# Editing an antibody Fv against ZapA

This site on the cell division protein ZapA, from Nitrospinota, poses a mixed chemical problem. A helix offers a little hydrophobic surface among many charged side chains, while a neighboring strand and turn offer polar groups and exposed backbone. A binder has to cover both without burying a charge or hydrogen-bonding group that lacks a partner.

Target sequence, possibly a single domain: MAKIQIYGKTYNIKSSSGLIETEEVANYVDLKMRELSELGSKTPTLDLAILAALNIAQELMELQKQIDAQNQDREDKIGKLLLELDNELQIIDN

Starting Fv: VH: EVQLVESGGGLVQPGGSLRLSCAASGFTSINTTMHWVRQAPGKGLEWVAVIFLSRGTTAYADSVKGRFTISADTSKNTAYLQMNSLRAEDTAVYYCARDTGKRAFVLDYWGQGTLVTVSS VL: DIQMTQSPSSLSASVGDRVTITCRASQDIYDALAWYQQKPGKAPKLLIYSADSLESGVPSRFSGSGSGTDFTLTISSLQPEDFATYYCQQNYGATPTFGQGTKVEIK

Here is the predicted structure of the unmutated complex.
Amino acid sequence: MAKIQIYGKTYNIKSSSGLIETEEVANYVDLKMRELSELGSKTPTLDLAILAALNIAQELMELQKQIDAQNQDREDKIGKLLLELDNELQIIDN
Amino acid sequence: EVQLVESGGGLVQPGGSLRLSCAASGFTSINTTMHWVRQAPGKGLEWVAVIFLSRGTTAYADSVKGRFTISADTSKNTAYLQMNSLRAEDTAVYYCARDTGKRAFVLDYWGQGTLVTVSS
Amino acid sequence: DIQMTQSPSSLSASVGDRVTITCRASQDIYDALAWYQQKPGKAPKLLIYSADSLESGVPSRFSGSGSGTDFTLTISSLQPEDFATYYCQQNYGATPTFGQGTKVEIK
Repeated sequence: MAKIQIYGKTYNIKSSSGLIETEEVANYVDLKMRELSELGSKTPTLDLAILAALNIAQELMELQKQIDAQNQDREDKIGKLLLELDNELQIIDN
Repeated sequence: EVQLVESGGGLVQPGGSLRLSCAASGFTSINTTMHWVRQAPGKGLEWVAVIFLSRGTTAYADSVKGRFTISADTSKNTAYLQMNSLRAEDTAVYYCARDTGKRAFVLDYWGQGTLVTVSS
Repeated sequence: DIQMTQSPSSLSASVGDRVTITCRASQDIYDALAWYQQKPGKAPKLLIYSADSLESGVPSRFSGSGSGTDFTLTISSLQPEDFATYYCQQNYGATPTFGQGTKVEIK
């Protein structure tokens, strides 16, 4: 169990066995809410949480698109190298 | 090992300017905050400013707003406090402080402090 | 701003005594309270976070309690090295604030 705090409230939740500690994940959400509270003075906590969730989802989806683009670029470069190698090995049949 | 080292304190005349630095080492996450907290001689702790290191968002105590600017260079793991239009009331030991990235605005790490004296 | 008021401002106690320091917030801050110890000439040191959670490496004689607006730091058996000033700090709002401090003197 991990004891975490988000925007002043404490929760006891199952610890993650992943690459990132549960406390760090909770802190990421907490800081997002605090940054947003500066922009919308006296915004209800639920609304801050919804806005934080939207911000996090956008960051995640943009990151996934960046990863997909990098992978495609890597595959394209490998394909061009293989084509160049194939051309160098071709002697007559073309 | 985690360390915070402040520098740049000294004697300055009222209306003058001074820039403090806080060099950090041993930290692995930018999903955290860096704070300046001051303590006037014989007085309690007063929070001054925060910077959210991931996006550069800042906030200030009313007593310094408009005169002080907090900034960071994450590539150097260093935060700064630019202090302009200094007043006698700004005389204090200035600490930089930082959370671990696990508990927002809980100040796990503190530097040794640097003294700023504002006097004629 | 959220105002934090500590009581007492100072106290004297003997080694082995149970010491209690209180902190009151001007509004509901749930569990968002930390306690710090500061010895003369030194930076503050975190003792308690989230009102009742003990920081790693802090002796078990220190404990925290409370929620909402009323919080307590307890030293169950005062030791000579506990001579210090203690501060509470709220971490609920965007602008953290500190109590004025409680000085603990050993008789």

All structures and binding outcomes here come from computer prediction, and none has been measured. Heavy and light chain residues carry the prefixes H: and L:, and target residues carry none. Numbering is sequential along each chain and follows no antibody scheme.

At the start, the heavy chain lies along the helix from E23 to E35, while the light chain meets the stretch from K3 to T10 and also reaches R34. Each mutant is made from the working design, the best so far, and compared with it.

Mutant 1. Upon H:A104->P/H:F105->I, the complex is predicted to form less readily. In CDR-H3, H:A104 hydrogen bonds to N27 through its backbone and rests against D30, L31 and R34, while H:F105 also lies against R34. The mutant has no reliable pose, so its contacts cannot be read. Proline lacks a backbone NH and isoleucine lacks a flat ring, and either could spoil the fit. The starting Fv remains the working design.

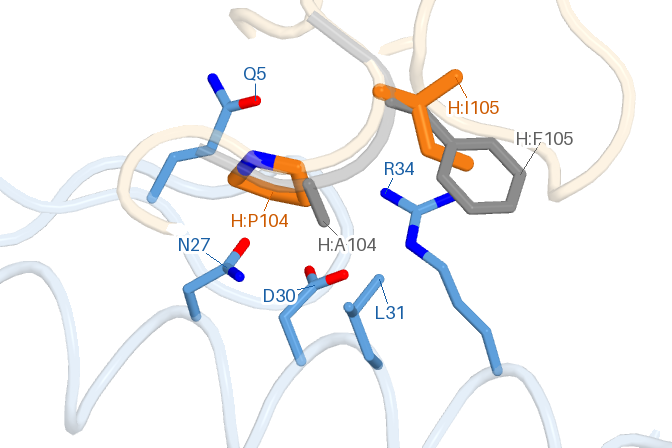
H:A104->P/H:F105->I near Q5, N27, D30, L31 and R34, with old side chains gray, new ones orange and target residues blue. Each close-up shows one of several predicted models, with close polar atoms joined by dashes; the discussion ignores those that don't recur across predictions.

Mutant 2. For H:N31->W/H:A59->H, the predicted change in binding is negligible. In CDR-H1, tryptophan keeps asparagine's backbone hydrogen bond to N27 and its contact with Y28. In CDR-H2, histidine reaches L39, where alanine had no steady partner. The added bulk fits but brings no evident benefit, and neither edit is kept.

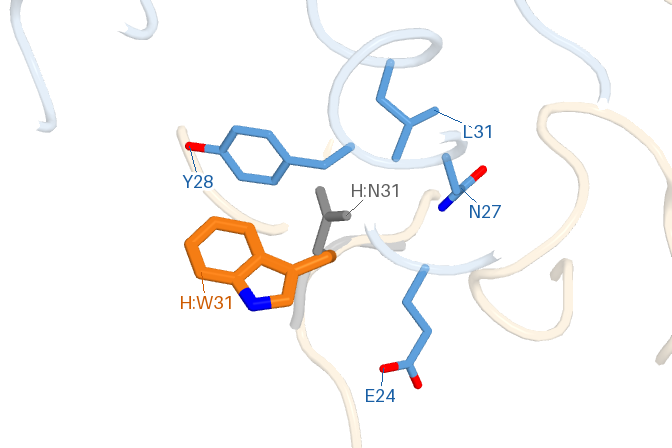
H:N31->W beside E24, N27, Y28 and L31.

Mutant 3. The expected effect of H:S54->R/L:A94->K on affinity is beneficial. In CDR-L3, alanine only grazes S37, whereas lysine hydrogen bonds to its backbone. A long, positive side chain plausibly suits this spot, just past the helix end and near the acidic E35 and E38. In CDR-H2, arginine merely brushes Y28, where serine had no lasting contact. H:R55 also settles against E35, and H:T33 loosens from L31. The credit cannot be divided, and both edits enter the working design.

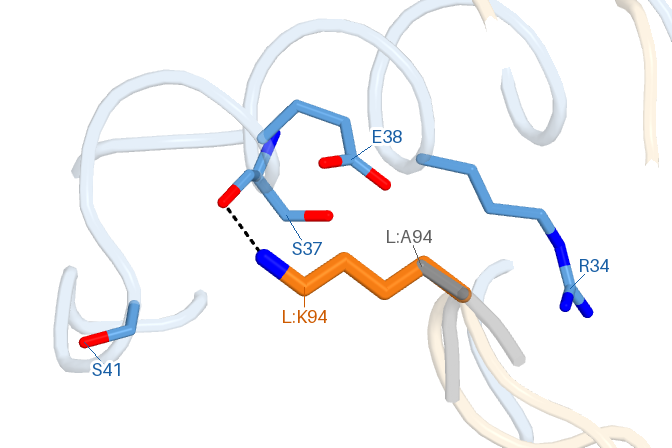
L:A94->K beside R34, S37, E38 and S41.

Mutant 4. Incorporating H:F52->L/L:A32->S is predicted to reduce affinity. The CDR-H2 phenylalanine spans L31, R34 and E35, but leucine no longer reaches R34. H:T57 also loses its hydrogen bond to E35, and H:R54 comes near the like charge of K32. In CDR-L1, serine keeps alanine's contact with G8 and adds hydrogen bonds to Q5 and the G8 backbone. Those gains may be outweighed by poorer coverage of the helix. The mutant is dropped.

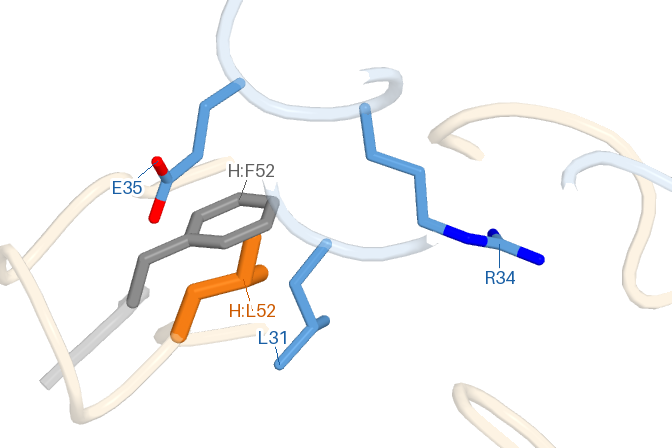
H:F52->L against L31, R34 and E35.

Mutant 5. H:F52->H/H:A59->K is predicted to bind far worse than the working design. No dependable pose emerges. Histidine is smaller and more polar than phenylalanine, so it probably makes a poor cover for L31 and the carbon stems of R34 and E35. Lysine, however, adds a charge at a position with no steady target contact and may share the blame. Neither edit is kept.

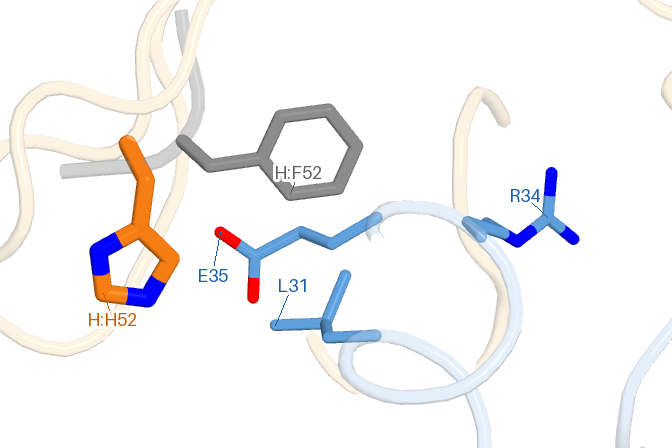
H:F52->H laid onto the working design's pose, with L31, R34 and E35.

Mutant 6. Upon H:T33->L/H:R103->A, the modelled complex forms much less readily. H:T33 in CDR-H1 only skims L31, and H:R103 in CDR-H3 only skims N27, yet the mutant cannot be placed with confidence. Such light contacts do not explain the loss. One or both residues may help shape the loops, so both are left in place.

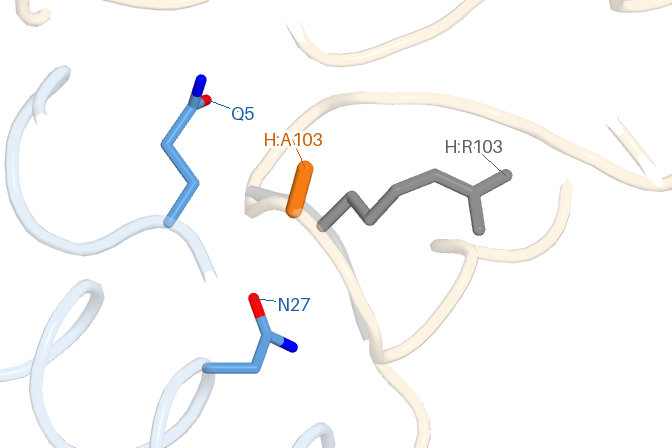
H:R103->A near Q5 and N27.

Mutant 7. For H:G101->P/H:D108->A, the computed change in binding is an increase. Both positions are in CDR-H3. Proline keeps glycine's backbone hydrogen bond to N27, and H:108 has no steady target contact before or after. Elsewhere, L:K94 gains a hydrogen bond to the E35 backbone and L:T95 meets L39, while the bonds from H:N31 to N27 and from L:N91 to Q5 disappear. Replacing glycine may steady the loop, and removing aspartate may ease the approach to an acidic helix. Both edits are carried forward.

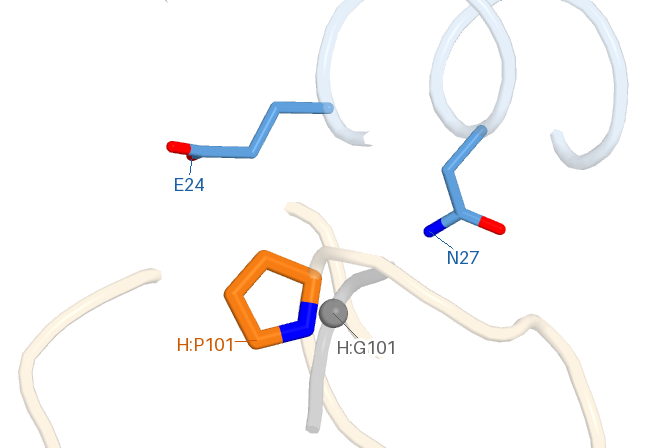
H:G101->P beside E24 and N27.

Mutant 8. H:T32->V/L:D52->Q is expected to have little effect on affinity. In CDR-H1, valine grazes L31 just as threonine does. In CDR-L2, glutamine gives up aspartate's salt bridge with K3, while H:T100 gains a backbone hydrogen bond to N27. The salt bridge thus looks dispensable, perhaps because water competes for both charges. The working design is unchanged.

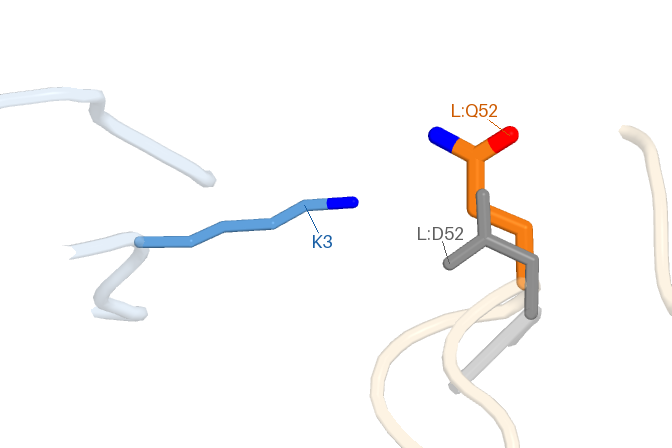
L:D52->Q beside K3.

Mutant 9. Incorporating H:T57->R/H:P101->Q lowers the predicted affinity. In CDR-H2, threonine hydrogen bonds to the E35 side chain, whereas arginine bonds to its backbone and forms no salt bridge. Glutamine keeps the backbone bond to N27 and adds contact with E24. Across the interface, L:D31 loses its backbone bonds to Q5 and G8, and L:Y30 leaves G8. New contacts from H:R103, L:A32 and L:N91 apparently fail to compensate for this shift along the strand. The mutant is set aside.

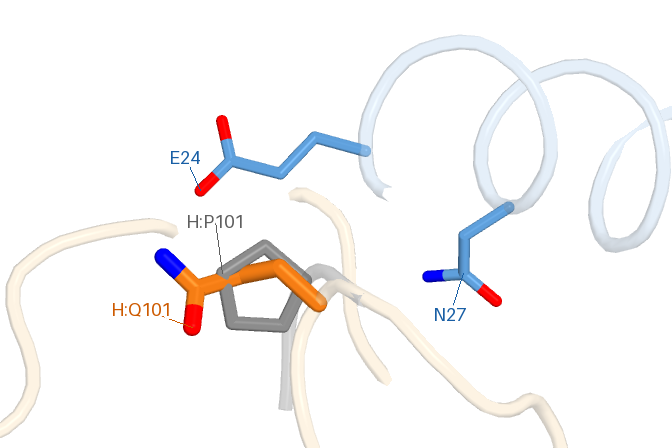
H:P101->Q beside E24 and N27.

Mutant 10. L:Y30->W/L:S50->N is predicted to bind about as well as the working design. In CDR-L1, tryptophan covers G8 and K9 as tyrosine does. In CDR-L2, asparagine retains serine's hydrogen bond to Q5 and sits more closely against it. The larger residues seem to do the same jobs, and neither is adopted.

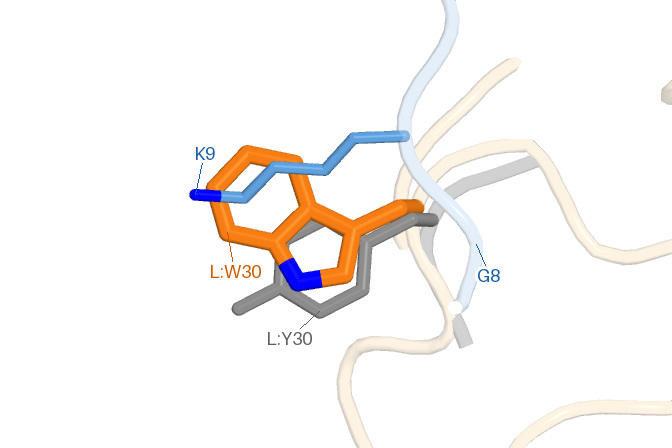
L:Y30->W against G8 and K9.

Mutant 11. Upon H:R55->K/H:P101->N, the complex is expected to form about as readily. In CDR-H2, lysine trades arginine's salt bridge with E35 for one with E59 and stays close to the positive K32. Asparagine adds a hydrogen bond to E24 while keeping the backbone bond to N27. Swapping charge partners and adding a polar contact give no clear advantage, so the working design stands.

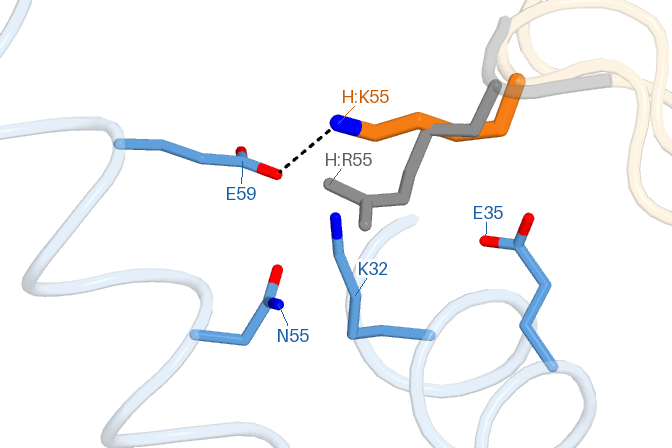
H:R55->K among K32, E35, N55 and E59.

Mutant 12. For H:R103->G/L:Y30->G, the predicted change in binding is a large decrease. L:G30 loses tyrosine's hold on G8 and K9. H:G103 still grazes N27, but its neighbors suffer: H:P101 loses its bond to N27, and H:K102 loses both the E21 salt bridge and its contact with E23. Glycine may loosen CDR-H3, which would echo mutant 6, although neither mutant isolates H:103. Both edits are discarded.

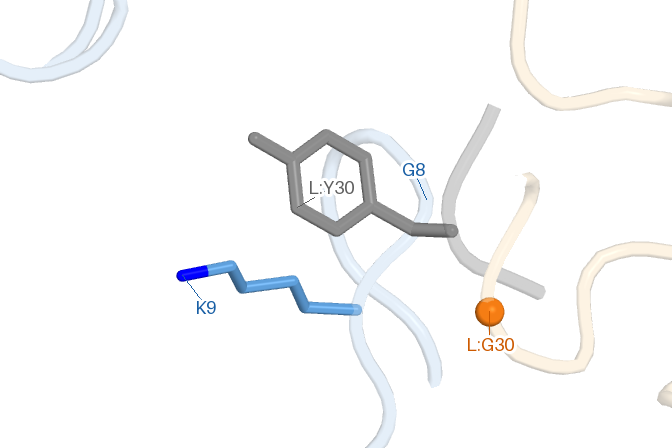
L:Y30->G beside G8 and K9.

Mutant 13. No appreciable effect on affinity is expected from H:P101->V/H:R103->K. Valine preserves the backbone bond to N27 and touches E24, which H:K102 now releases. Lysine skims N27 as arginine does. This suggests that H:101 does not require proline, and that keeping length and positive charge is enough at H:103. The edits are not carried forward.

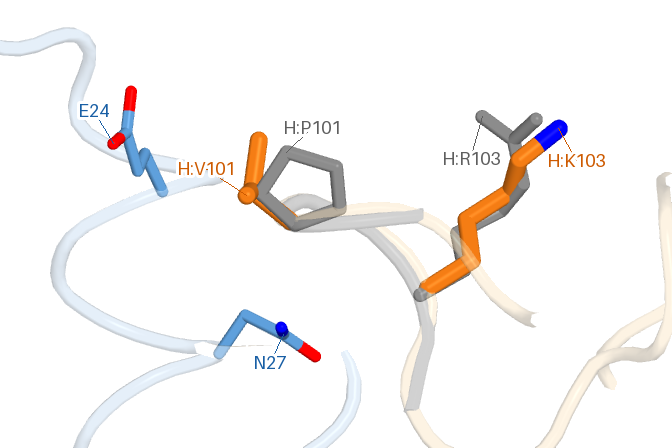
H:P101->V/H:R103->K near E24 and N27.

Mutant 14. Incorporating L:D31->E/L:P96->S is predicted to boost affinity. In CDR-L1, glutamate keeps aspartate's backbone bonds to Q5 and G8 and its hydrogen bond to T10, and its longer side chain also reaches the T10 backbone. L:96 in CDR-L3 has no steady target contact as either residue, but nearby L:K94 now rests against E35. The gain could come from the extra reach or from a resettled CDR-L3. Both edits join the working design.

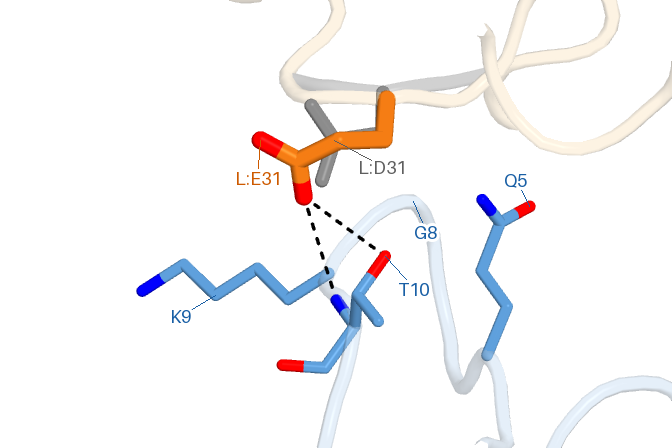
L:D31->E beside Q5, G8, K9 and T10.

Mutant 15. Against the working design, H:N31->Y/L:Y30->F shows about equal predicted binding. Tyrosine rests on Y28 as asparagine does, and H:R54 gains a hydrogen bond to Y28 while approaching the like charge of K32. Phenylalanine still covers G8 and K9, so the hydroxyl of L:Y30 appears unnecessary. Neither edit is retained.

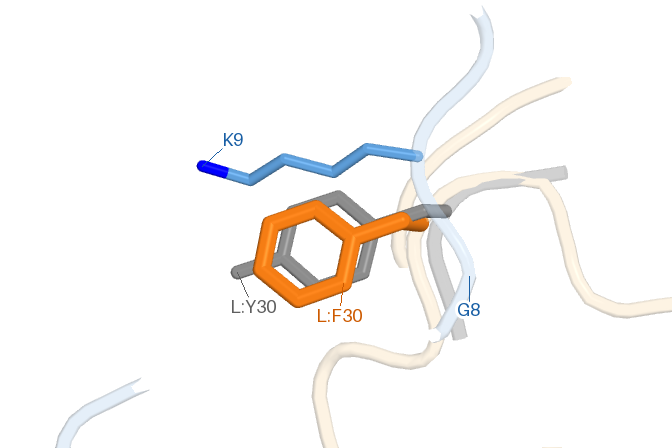
L:Y30->F against G8 and K9.

Mutant 16. Upon L:Y30->L/L:E31->S, the modelled complex forms about as readily. Leucine also covers G8 and K9, so a ring seems optional. Serine keeps the backbone bonds to Q5 and G8 but loses those to T10, and L:S50 loses its bond to Q5. The backbone of L:31 probably matters more than its side chain, which cautions against crediting T10 for the gain in mutant 14. The working design stays.

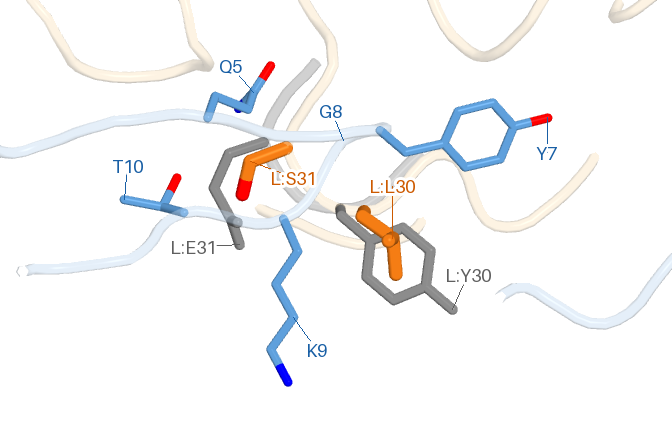
L:Y30->L/L:E31->S along Q5, Y7, G8, K9 and T10.

Mutant 17. For H:T32->R/L:S50->E, the computed change in binding is a decrease. Arginine only brushes L31, like threonine. Glutamate presses against Q5 without serine's hydrogen bond. Mutant 16 loses that bond at no apparent cost, so the likelier problem is an unpartnered charge at one or both positions. The mutant is dropped.

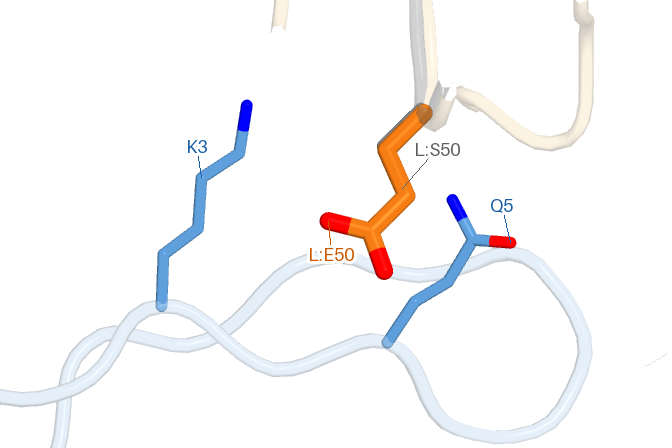
L:S50->E near K3 and Q5.

Mutant 18. The expected effect of H:P101->V/L:K94->R on affinity is neutral. Valine again keeps the bond to N27 and takes over the E24 contact from H:K102. Arginine gives up lysine's hydrogen bonds to the E35 and S37 backbones and instead lies against S37 and E38. Reach and charge may therefore matter more at L:94 than any particular bond. Neither edit is adopted.

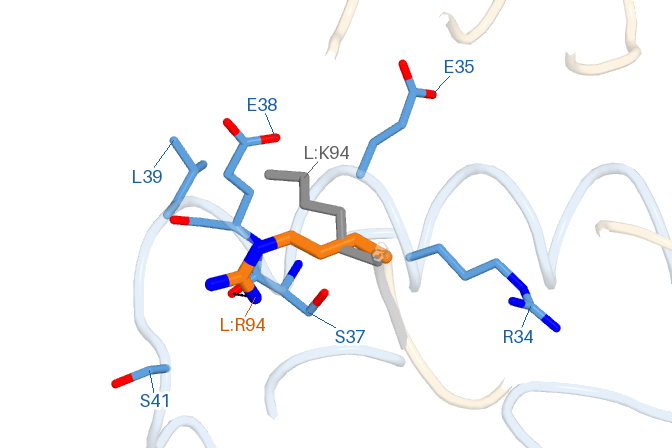
L:K94->R among R34, E35, S37, E38, L39 and S41.

The best design overall is mutant 14, which carries H:S54->R/H:G101->P/H:D108->A/L:D31->E/L:A94->K/L:P96->S. It is predicted to bind far better than the starting Fv, with moderate confidence in the modelled interface.

Final Fv: VH: EVQLVESGGGLVQPGGSLRLSCAASGFTSINTTMHWVRQAPGKGLEWVAVIFLRRGTTAYADSVKGRFTISADTSKNTAYLQMNSLRAEDTAVYYCARDTPKRAFVLAYWGQGTLVTVSS VL: DIQMTQSPSSLSASVGDRVTITCRASQDIYEALAWYQQKPGKAPKLLIYSADSLESGVPSRFSGSGSGTDFTLTISSLQPEDFATYYCQQNYGKTSTFGQGTKVEIK

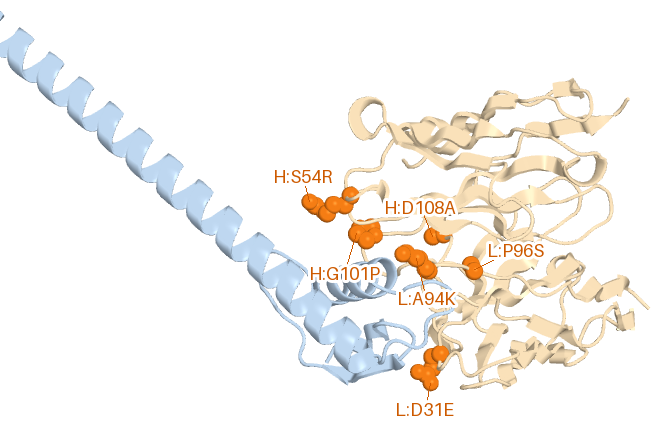
The whole final complex, with the target pale blue, the binder pale orange and side chains that differ from the start as orange spheres.

Because every mutant pairs edits, advice on single positions is inference. On the helix, the predictions favor phenylalanine at H:52 over L31, R34 and E35, threonine at H:57 beside E35, and an intact H:A104 and H:F105 against N27, L31 and R34. H:101 should keep its backbone bond to N27, as proline, valine and asparagine all do. H:K102 pairs with E21, and H:103 appears to need a long, basic side chain despite its slight contact.

On the light chain, the predictions favor a sizeable hydrophobic or aromatic residue at L:30 over G8 and K9, backbone bonds from L:31 to Q5 and G8, a small neutral polar residue at L:50, and lysine or arginine at L:94 near the helix end. They disfavor stripping the side chains from L:30 or H:103, shrinking H:52 or making it more polar, and adding unpartnered charges around H:32 and L:50. Extra bulk at H:31 and the salt bridge to K3 seem to matter little.